Scientist: The target is a STAS domain-containing protein from Kiloniella: MAGEFTFTDHPIFRDMIDEAVKTGARSIQLDLQEVEYIDSAGLGMFLVANERSGEEGWKFSISNPREKVQKMFTLAKLETIVPIITD

The starting nanobody, numbered sequentially along its chain, is: DVQLVESGGGLVQAGGSLRLSCAASGFIFDESITYWGRQAPGKGREWVSGIQSKTGLIAYASSVKGRFTISRDNAKNTLYLQMNNLKPEDTALYYCAKLDSYYDGGGKIKKRDYWGQGTQVTVSS

Here is the predicted structure of the unmutated complex.
Amino acid sequence: MAGEFTFTDHPIFRDMIDEAVKTGARSIQLDLQEVEYIDSAGLGMFLVANERSGEEGWKFSISNPREKVQKMFTLAKLETIVPIITD
Amino acid sequence: DVQLVESGGGLVQAGGSLRLSCAASGFIFDESITYWGRQAPGKGREWVSGIQSKTGLIAYASSVKGRFTISRDNAKNTLYLQMNNLKPEDTALYYCAKLDSYYDGGGKIKKRDYWGQGTQVTVSS
């Protein structure tokens, strides 16, 4: 589904992160401006990416979550773990 | 056959803007991950920004966030990079690339990166 980030997107998300790191990214900021919905699996993927960043020595942050997604982040306390940046 | 053709590079003064385009063919663009990388003379490759065409999920290297904007037009099979407030350190060969791993039914089937030849961006002070 366009604009939705759910469990079925896990291989795609992991592969994007892996490619960025392989290609020399030292920091990755995930821009959620076009993402309308995230389920609990999607939140879990962000937590895993953040944990990987600490283990592998690159930085991970999230920017521009839309209203519904931001509410999920607040409920899950994601902001206390992953930097959330607003442009 | 997968083809990626970059255009829009050139010489620009610091503070200026350029818009790069990458014309893609030979794959299902709106189900793919594409990205921009760059390589300055004498330096290793640097990942710049990527986008998953279907979901709109975008990632940026922090060095370009706020100055560069990745986008795509699925109808035209084209990836874009709008570069604003350019600096001399942005001088590089910019190339677009396609990540191939997720179209083969997942997992460990194969991974290939396809690259264009690149378009030169030179930022003078």
């Amino acid at each position: 589904m366009a604009g939705e980030f759910t469990f079925t997107d896990h291989p795609i998300f992991r592969d994007m992160i892996d490619e960025a790191v392989k290609t020399g990214a030292r920091s990755i900021q995930l821009d959620l401006q076009e993402v309308e919905y995230i389920d609990s699996a999607g939140l879990g993927m962000f937590l895993v990416a953040n944990e990987r960043s600490g283990e592998e020595g690159w930085k991970f942050s999230i920017s521009n979550p839309r209203e519904k997604v931001q509410k999920m982040f607040t409920l899950a306390k994601l902001e206390t773990i992953v930097p959330i940046i607003t442009d | 056959d997968v083809q990626l053709v970059e255009s829009g590079g050139g010489l620009v003064q610091a503070g200026g803007s350029l818009r790069l385009s990458c014309a893609a063919s030979g794959f299902i663009f709106d189900e793919s991950i594409t990205y921009w990388g760059r390589q300055a003379p004498g330096k290793g490759r640097e990942w710049v920004s990527g986008i998953q065409s279907k979901t709109g999920l975008i990632a940026y290297a922090s060095s370009v966030k706020g100055r560069f904007t990745i986008s795509r037009d699925n109808a035209k099979n084209t990836l874009y990079l709008q570069m604003n407030n350019l600096k001399p350190e942005d001088t590089a060969l910019y190339y677009c690339a396609k990540l191939d791993s997720y179209y083969d039914g997942g997992g460990k089937i194969k991974k290939r990166d396809y690259w264009g030849q690149g378009t030169q961006v030179t930022v003078s002070s």

Colleague: All structures and binding outcomes here are computed rather than measured.

Scientist: What happens with binder substitutions I58K in CDR2 and L99I in CDR3?

Colleague: The mutant ranks higher than the start, so both carry forward. Position 58 keeps its backbone hydrogen bond to target D31, while lysine trades packing there for a salt bridge to target E34. I99 still touches target E19 but loses leucine's contact with D15. The new charge pair may help, though neither substitution is isolated.

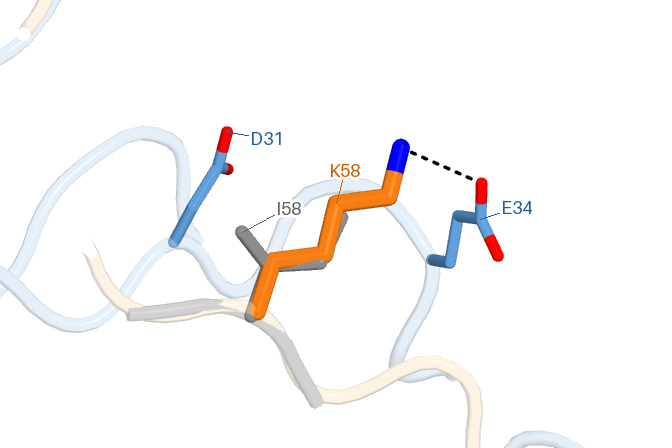
Binder I58K, with the old side chain gray, the new one orange, and target D31 and E34 blue. Here and below, any dashes link polar atoms that lie close in one sampled model; the text counts only contacts that most of the models share.

Scientist: And K54S, in the binder's CDR2?

Colleague: It ranks about level with the best design so far and is not kept. Lysine's salt bridge to target D9 disappears, and serine only grazes target M1 and A2. That bridge apparently contributes little.

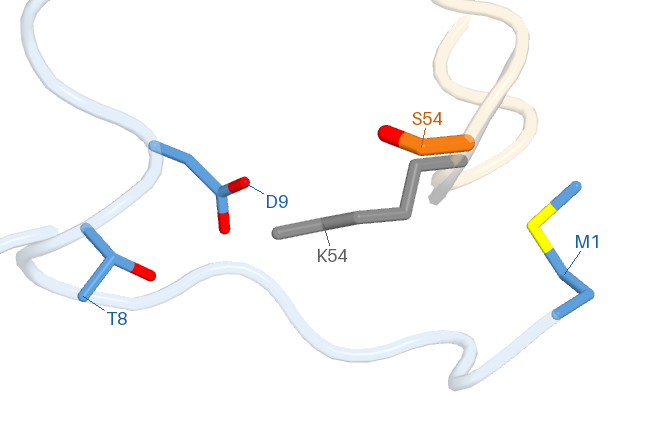
Binder K54S with target M1, T8 and D9.

Scientist: What about G56A in the same loop?

Colleague: The calculation favors it, and it joins the best design so far. Glycine hardly reaches target E34, whereas alanine's methyl group rests against it. Binder T55 also settles against target F5 and D9, and binder K65 gains a salt bridge to D31. Binder R72 loses its bridge to E34, and S101 its hydrogen bond to target D15. A more snugly seated loop may outweigh those losses.

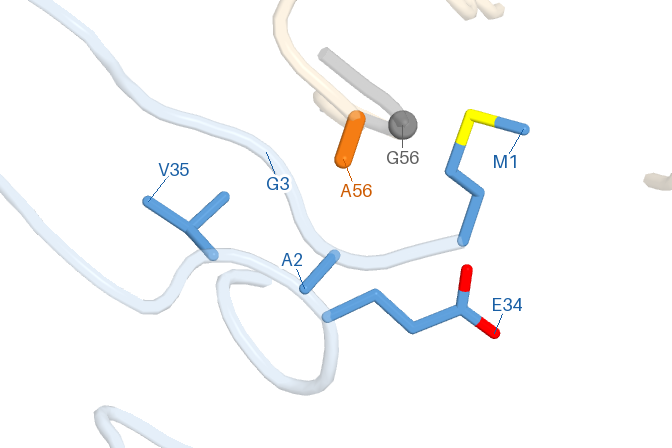
Binder G56A with target M1, A2, G3, E34 and V35.

Scientist: How does Y35K in CDR1 fare?

Colleague: It ranks far lower. Tyrosine hydrogen-bonds to target E19 and lies against both E19 and T23 on a helix. Lysine makes a salt bridge to E19 and a hydrogen bond to T23, but binder I33 loses contact with target D15, and binder T55 with F5 and D9. The new polar pairs may not repay the lost packing.

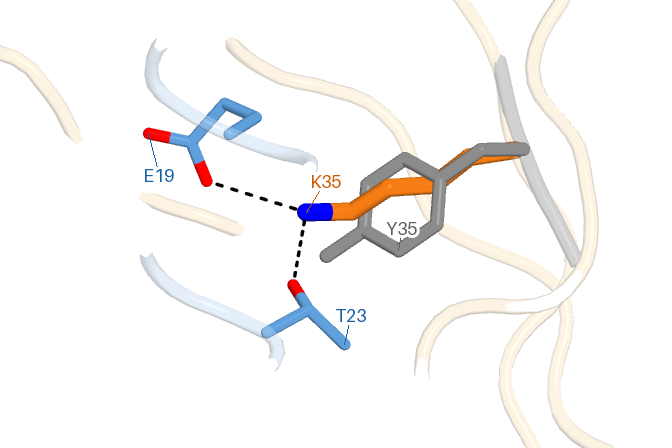
Binder Y35K with target E19 and T23.

Scientist: Suppose CDR3 takes K111S and D113V together?

Colleague: The ranking is essentially unchanged, and neither is kept. Serine gives up lysine's salt bridge to target D15, along with its closeness to the positive R14. Valine loses aspartate's bridge to target K22 but replaces a like-charge encounter with E19 by packing. Binder S101 also regains its hydrogen bond to D15. Gains and losses may cancel.

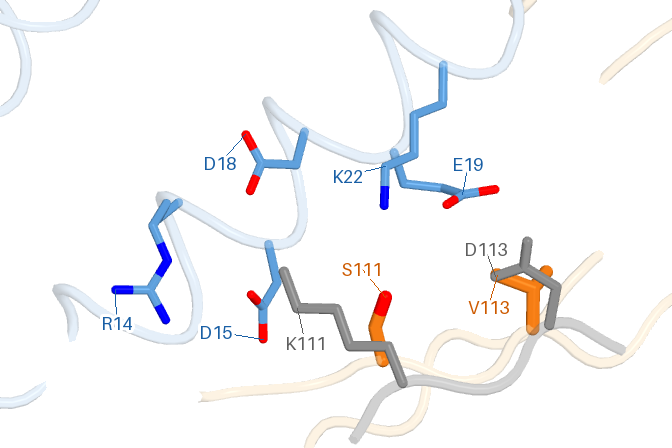
Binder K111S and D113V with target R14, D15, D18, E19 and K22.

Scientist: What does K54Y do in CDR2?

Colleague: It is disfavored by the calculation. In the best design so far, this lysine only skims target E4, D9 and I12, and tyrosine finds no lasting partner. Such sparse contacts don't explain the decline.

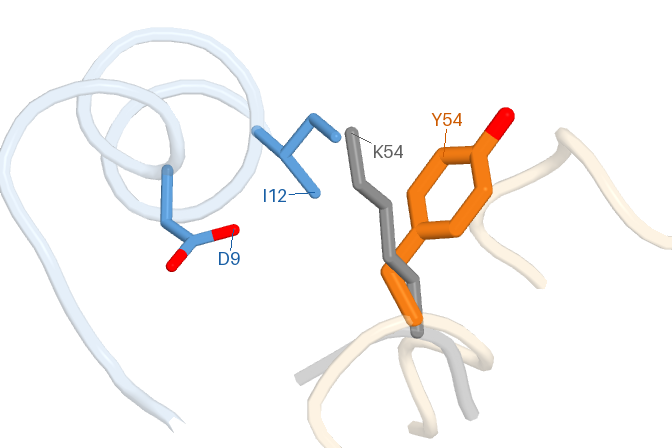
Binder K54Y with target D9 and I12.

Scientist: And G50I with A56L, both in CDR2?

Colleague: Together they are predicted to destabilize the complex greatly. Isoleucine presses against target M16, which glycine scarcely meets, and leucine reaches target A2 and G3 as well as E34. However, binder I33 loses target D15, and binder K65 loses its packing and salt bridge with D31. Extra bulk at either site may displace neighboring contacts.

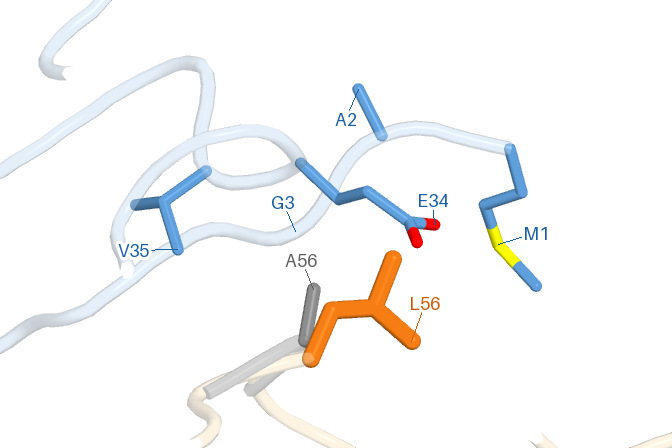
Binder A56L with target A2, G3 and E34.

Scientist: What comes of I33Q in CDR1 plus K111F in CDR3?

Colleague: That mutant ranks much lower. Isoleucine normally sits against target I12, D15 and M16, and lysine pairs with D15. The prediction cannot place the mutant reliably, so its new contacts are unknown. Losing a hydrophobic side chain, a positive charge, or both could be responsible.

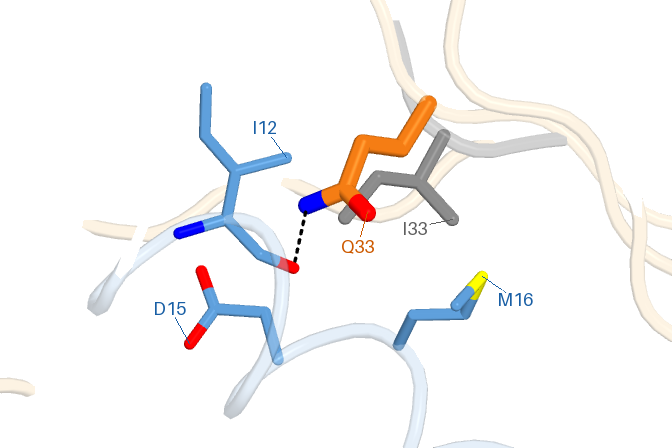
Binder I33Q with target I12, D15 and M16.

Scientist: How about G50W in CDR2 with K111R in CDR3?

Colleague: The calculation strongly disfavors the pair. Tryptophan reaches target M16 and L30 and hydrogen-bonds to the M16 backbone. Arginine moves the salt bridge from target D15 to E19, close to the positive K22. Binder W47's hydrogen bond to target T23 no longer joins backbone to backbone, and binder K65 loses its bridge to D31. Crowding or the relocated charge could be the cause.

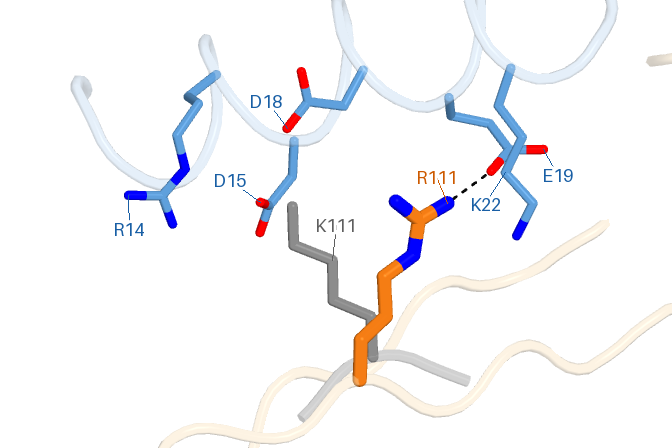
Binder K111R with target R14, D15, D18, E19 and K22.

Scientist: What if A56G in CDR2 accompanies K111S in CDR3?

Colleague: It ranks far below the best design so far. Glycine only brushes target D31 and E34, and binder T55 loses target F5 and D9, although binder R72 recovers its bridge to E34. Serine offers nothing in place of the bridge to target D15. Both loops give up contacts, so either could contribute.

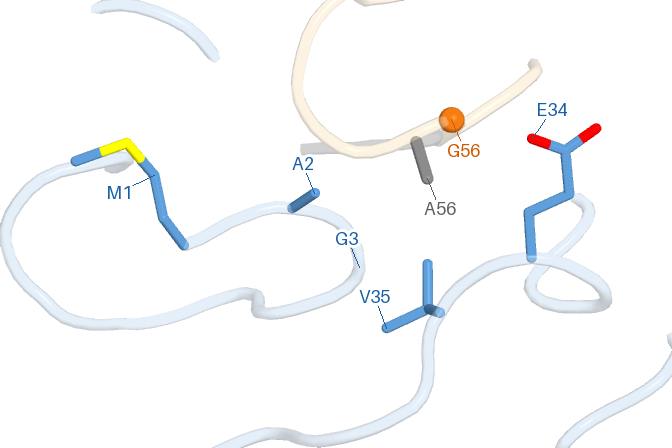
Binder A56G with target M1, A2, G3, E34 and V35.

Scientist: And Y35V in CDR1 with K54R in CDR2?

Colleague: A large destabilization is predicted. Valine still touches target E19 but cannot make tyrosine's hydrogen bond. Arginine leans on target I12, while binder T55 loses F5 and binder A56 loses E34. A disturbed CDR2 may matter, but the two substitutions cannot be separated.

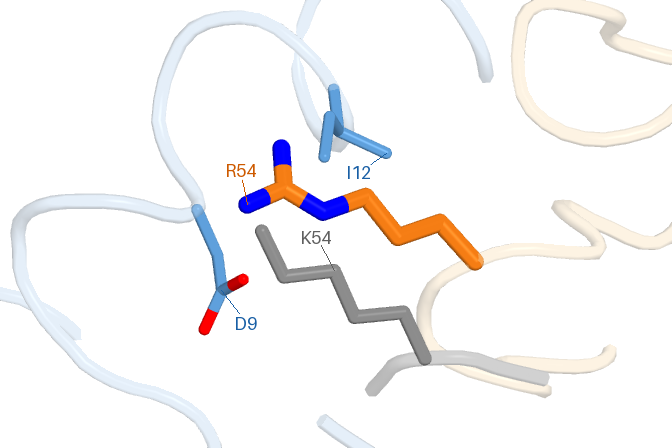
Binder K54R with target D9 and I12.

Scientist: What about A56G and K58I, which restore the starting CDR2?

Colleague: This mutant is heavily disfavored by the calculation. Position 58 retains its backbone bond to target D31, but isoleucine exchanges the E34 salt bridge for packing against D31. Glycine loses alanine's close fit to E34, and binder T55 loses target F5. Binder R72 again pairs with E34, apparently without making up the difference.

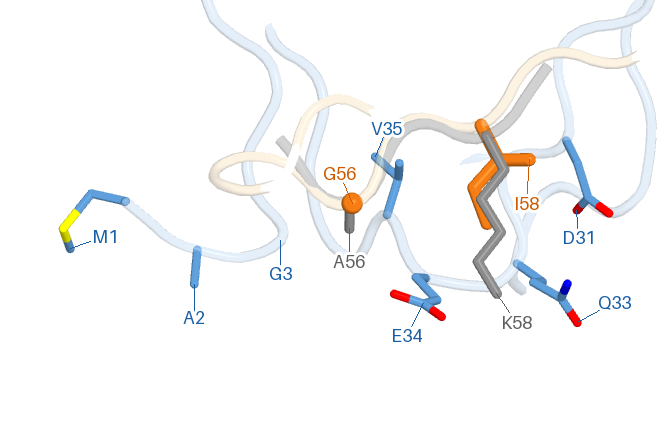
Binder K58I and A56G with target D31, Q33, E34 and V35.

Scientist: How do F29V in CDR1 and K111S in CDR3 fare?

Colleague: They rank much lower. Neither phenylalanine nor valine at binder position 29 keeps contact with the target, so any effect there is probably indirect. Serine loses the bridge to target D15 and only grazes K22.

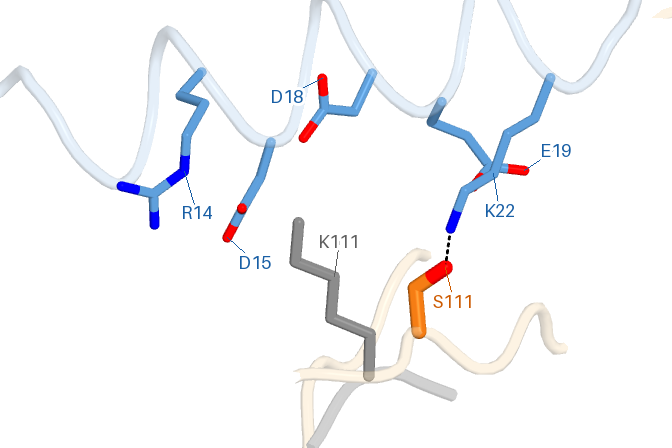
Binder K111S with target R14, D15, D18, E19 and K22.

Scientist: And K111S alone?

Colleague: It is predicted to destabilize the complex sharply. Serine has no persistent partner, and new contacts from binder Q52 to target M16 and binder S101 to D15 do not rescue it. Lysine's bridge to D15 therefore looks important. Since K111S with D113V ranks level, D113V appears to compensate, perhaps by removing a negative charge beside target E19.

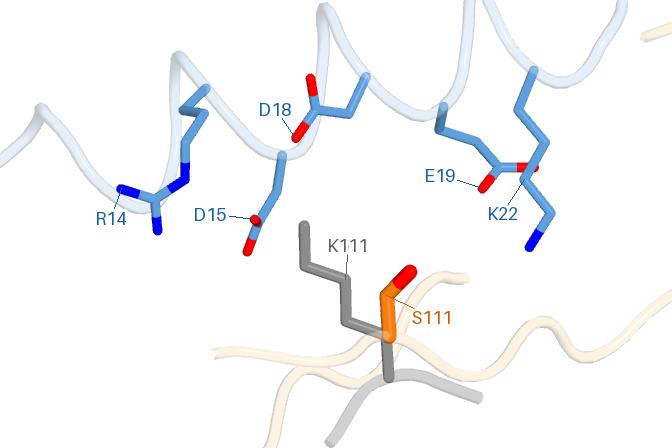
Binder K111S shown with target R14, D15, D18, E19 and K22.

Scientist: What does I33M do in CDR1?

Colleague: It ranks lower. Methionine keeps contact with target D15 and M16 but loses I12. Both side chains are hydrophobic, so isoleucine's branched shape probably suits this helical patch better.

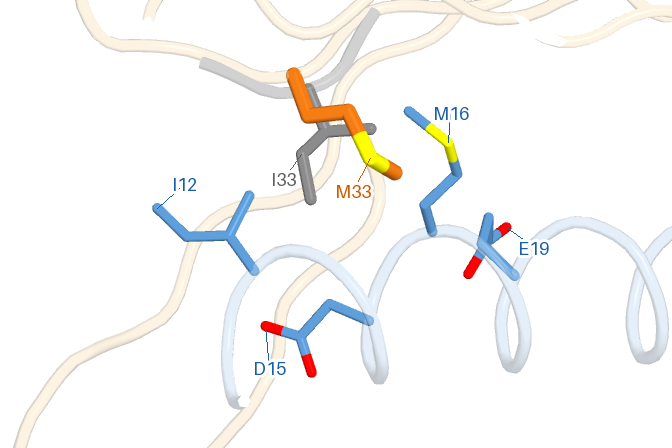
Binder I33M with target I12, D15, M16 and E19.

Scientist: What about Y35L in CDR1 with I109R in CDR3?

Colleague: The calculation favors this mutant, making it the best design so far. Leucine loses tyrosine's hydrogen bond and only skims target E19 and T23. Where I109 has no regular partner, arginine lies against target P11 and forms a salt bridge to D15. Binder R45 gains a hydrogen bond to the target K22 backbone, binder S101 gains one to D15, and binder A59 meets L30. Arginine plausibly suits this acidic helix, but its share is not isolated.

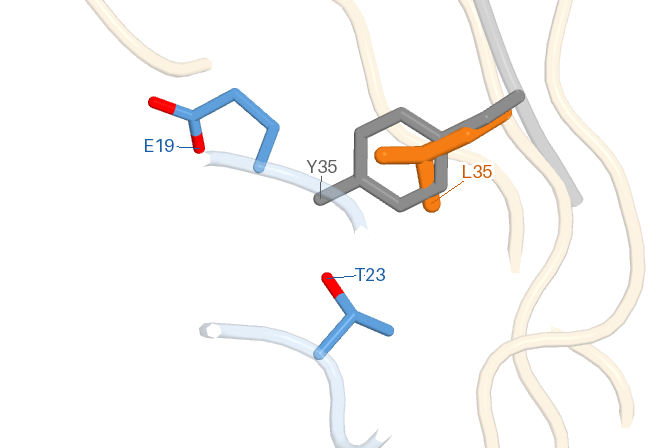
Binder Y35L with target E19 and T23.

Scientist: And I99D in CDR3?

Colleague: It ranks far lower. Aspartate still touches target E19, as isoleucine does, but brings a negative charge close to both E19 and D15. Repulsion is the likely cost. Binder S101 also loses its bond to D15, R109 its contact with target P11, and K65 its bridge to target D31.

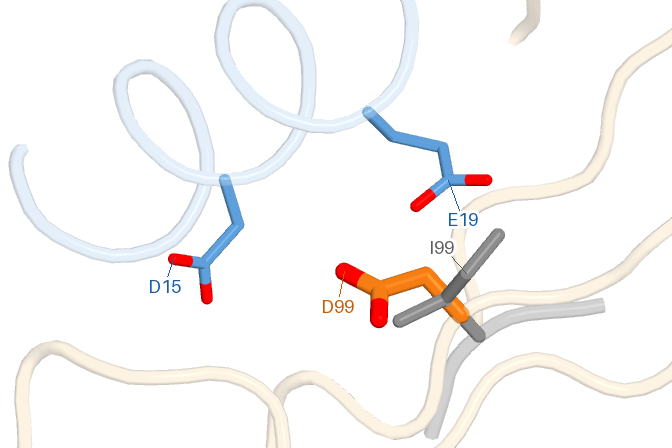
Binder I99D with target D15 and E19.

Scientist: How about I33T in CDR1 with T55S in CDR2?

Colleague: The pair is strongly disfavored by the calculation. Threonine 33 hardly reaches target I12 and loses D15 and M16, while position 55 shifts from target D9 to F5. Binder L57 gains contacts, but binder R45 loses its bond to K22 and binder A59 loses L30. Reduced packing at 33 would fit the I33M result, though T55S may contribute.

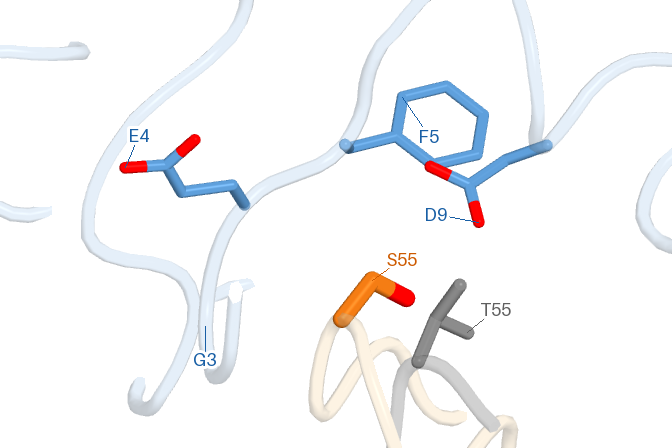
Binder T55S with target G3, E4, F5 and D9.

Scientist: Which design is best overall?

Colleague: The one carrying Y35L, G56A, I58K, L99I and I109R ranks far higher than the start, with a confidently predicted interface. Its sequence is: DVQLVESGGGLVQAGGSLRLSCAASGFIFDESITLWGRQAPGKGREWVSGIQSKTALKAYASSVKGRFTISRDNAKNTLYLQMNNLKPEDTALYYCAKIDSYYDGGGKRKKRDYWGQGTQVTVSS

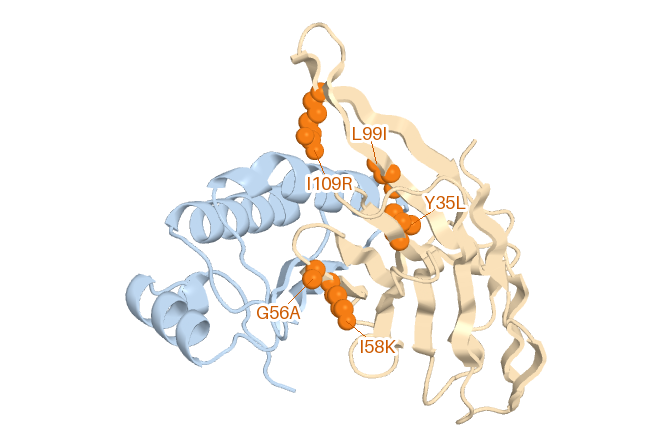
The final complex, with the target pale blue, the binder pale orange, and side chains that differ from the start as orange spheres.

Scientist: So what does this target want from a binder?

Colleague: Along the target's acidic helix, the predictions favor well-placed positive charge. In the final model, binder K111 pairs with target D15, D18 and E19, and binder R109 also pairs with D15. Beside them, the predictions favor branched hydrophobic side chains: binder I33 against target I12 and M16, and binder I99 against E19.

Binder K58 and Y60 make backbone hydrogen bonds to D31 and Q29 on a target strand. The framework adds aromatic W47 against target A20, T23, A25 and I28, and positive K65 paired with D31 and D87, though neither is varied here. In CDR2, alanine at 56 with lysine at 58 is favored, even though their contacts with target E34 do not persist in the final model.

The predictions argue against aspartate at binder position 99, lysine at 35, tyrosine at 54, replacing I33, or shortening K111 to serine without compensation. Bulk at 50 is also suspect, although it appears only in paired substitutions. An added salt bridge or a larger side chain is best judged together with the contacts it displaces.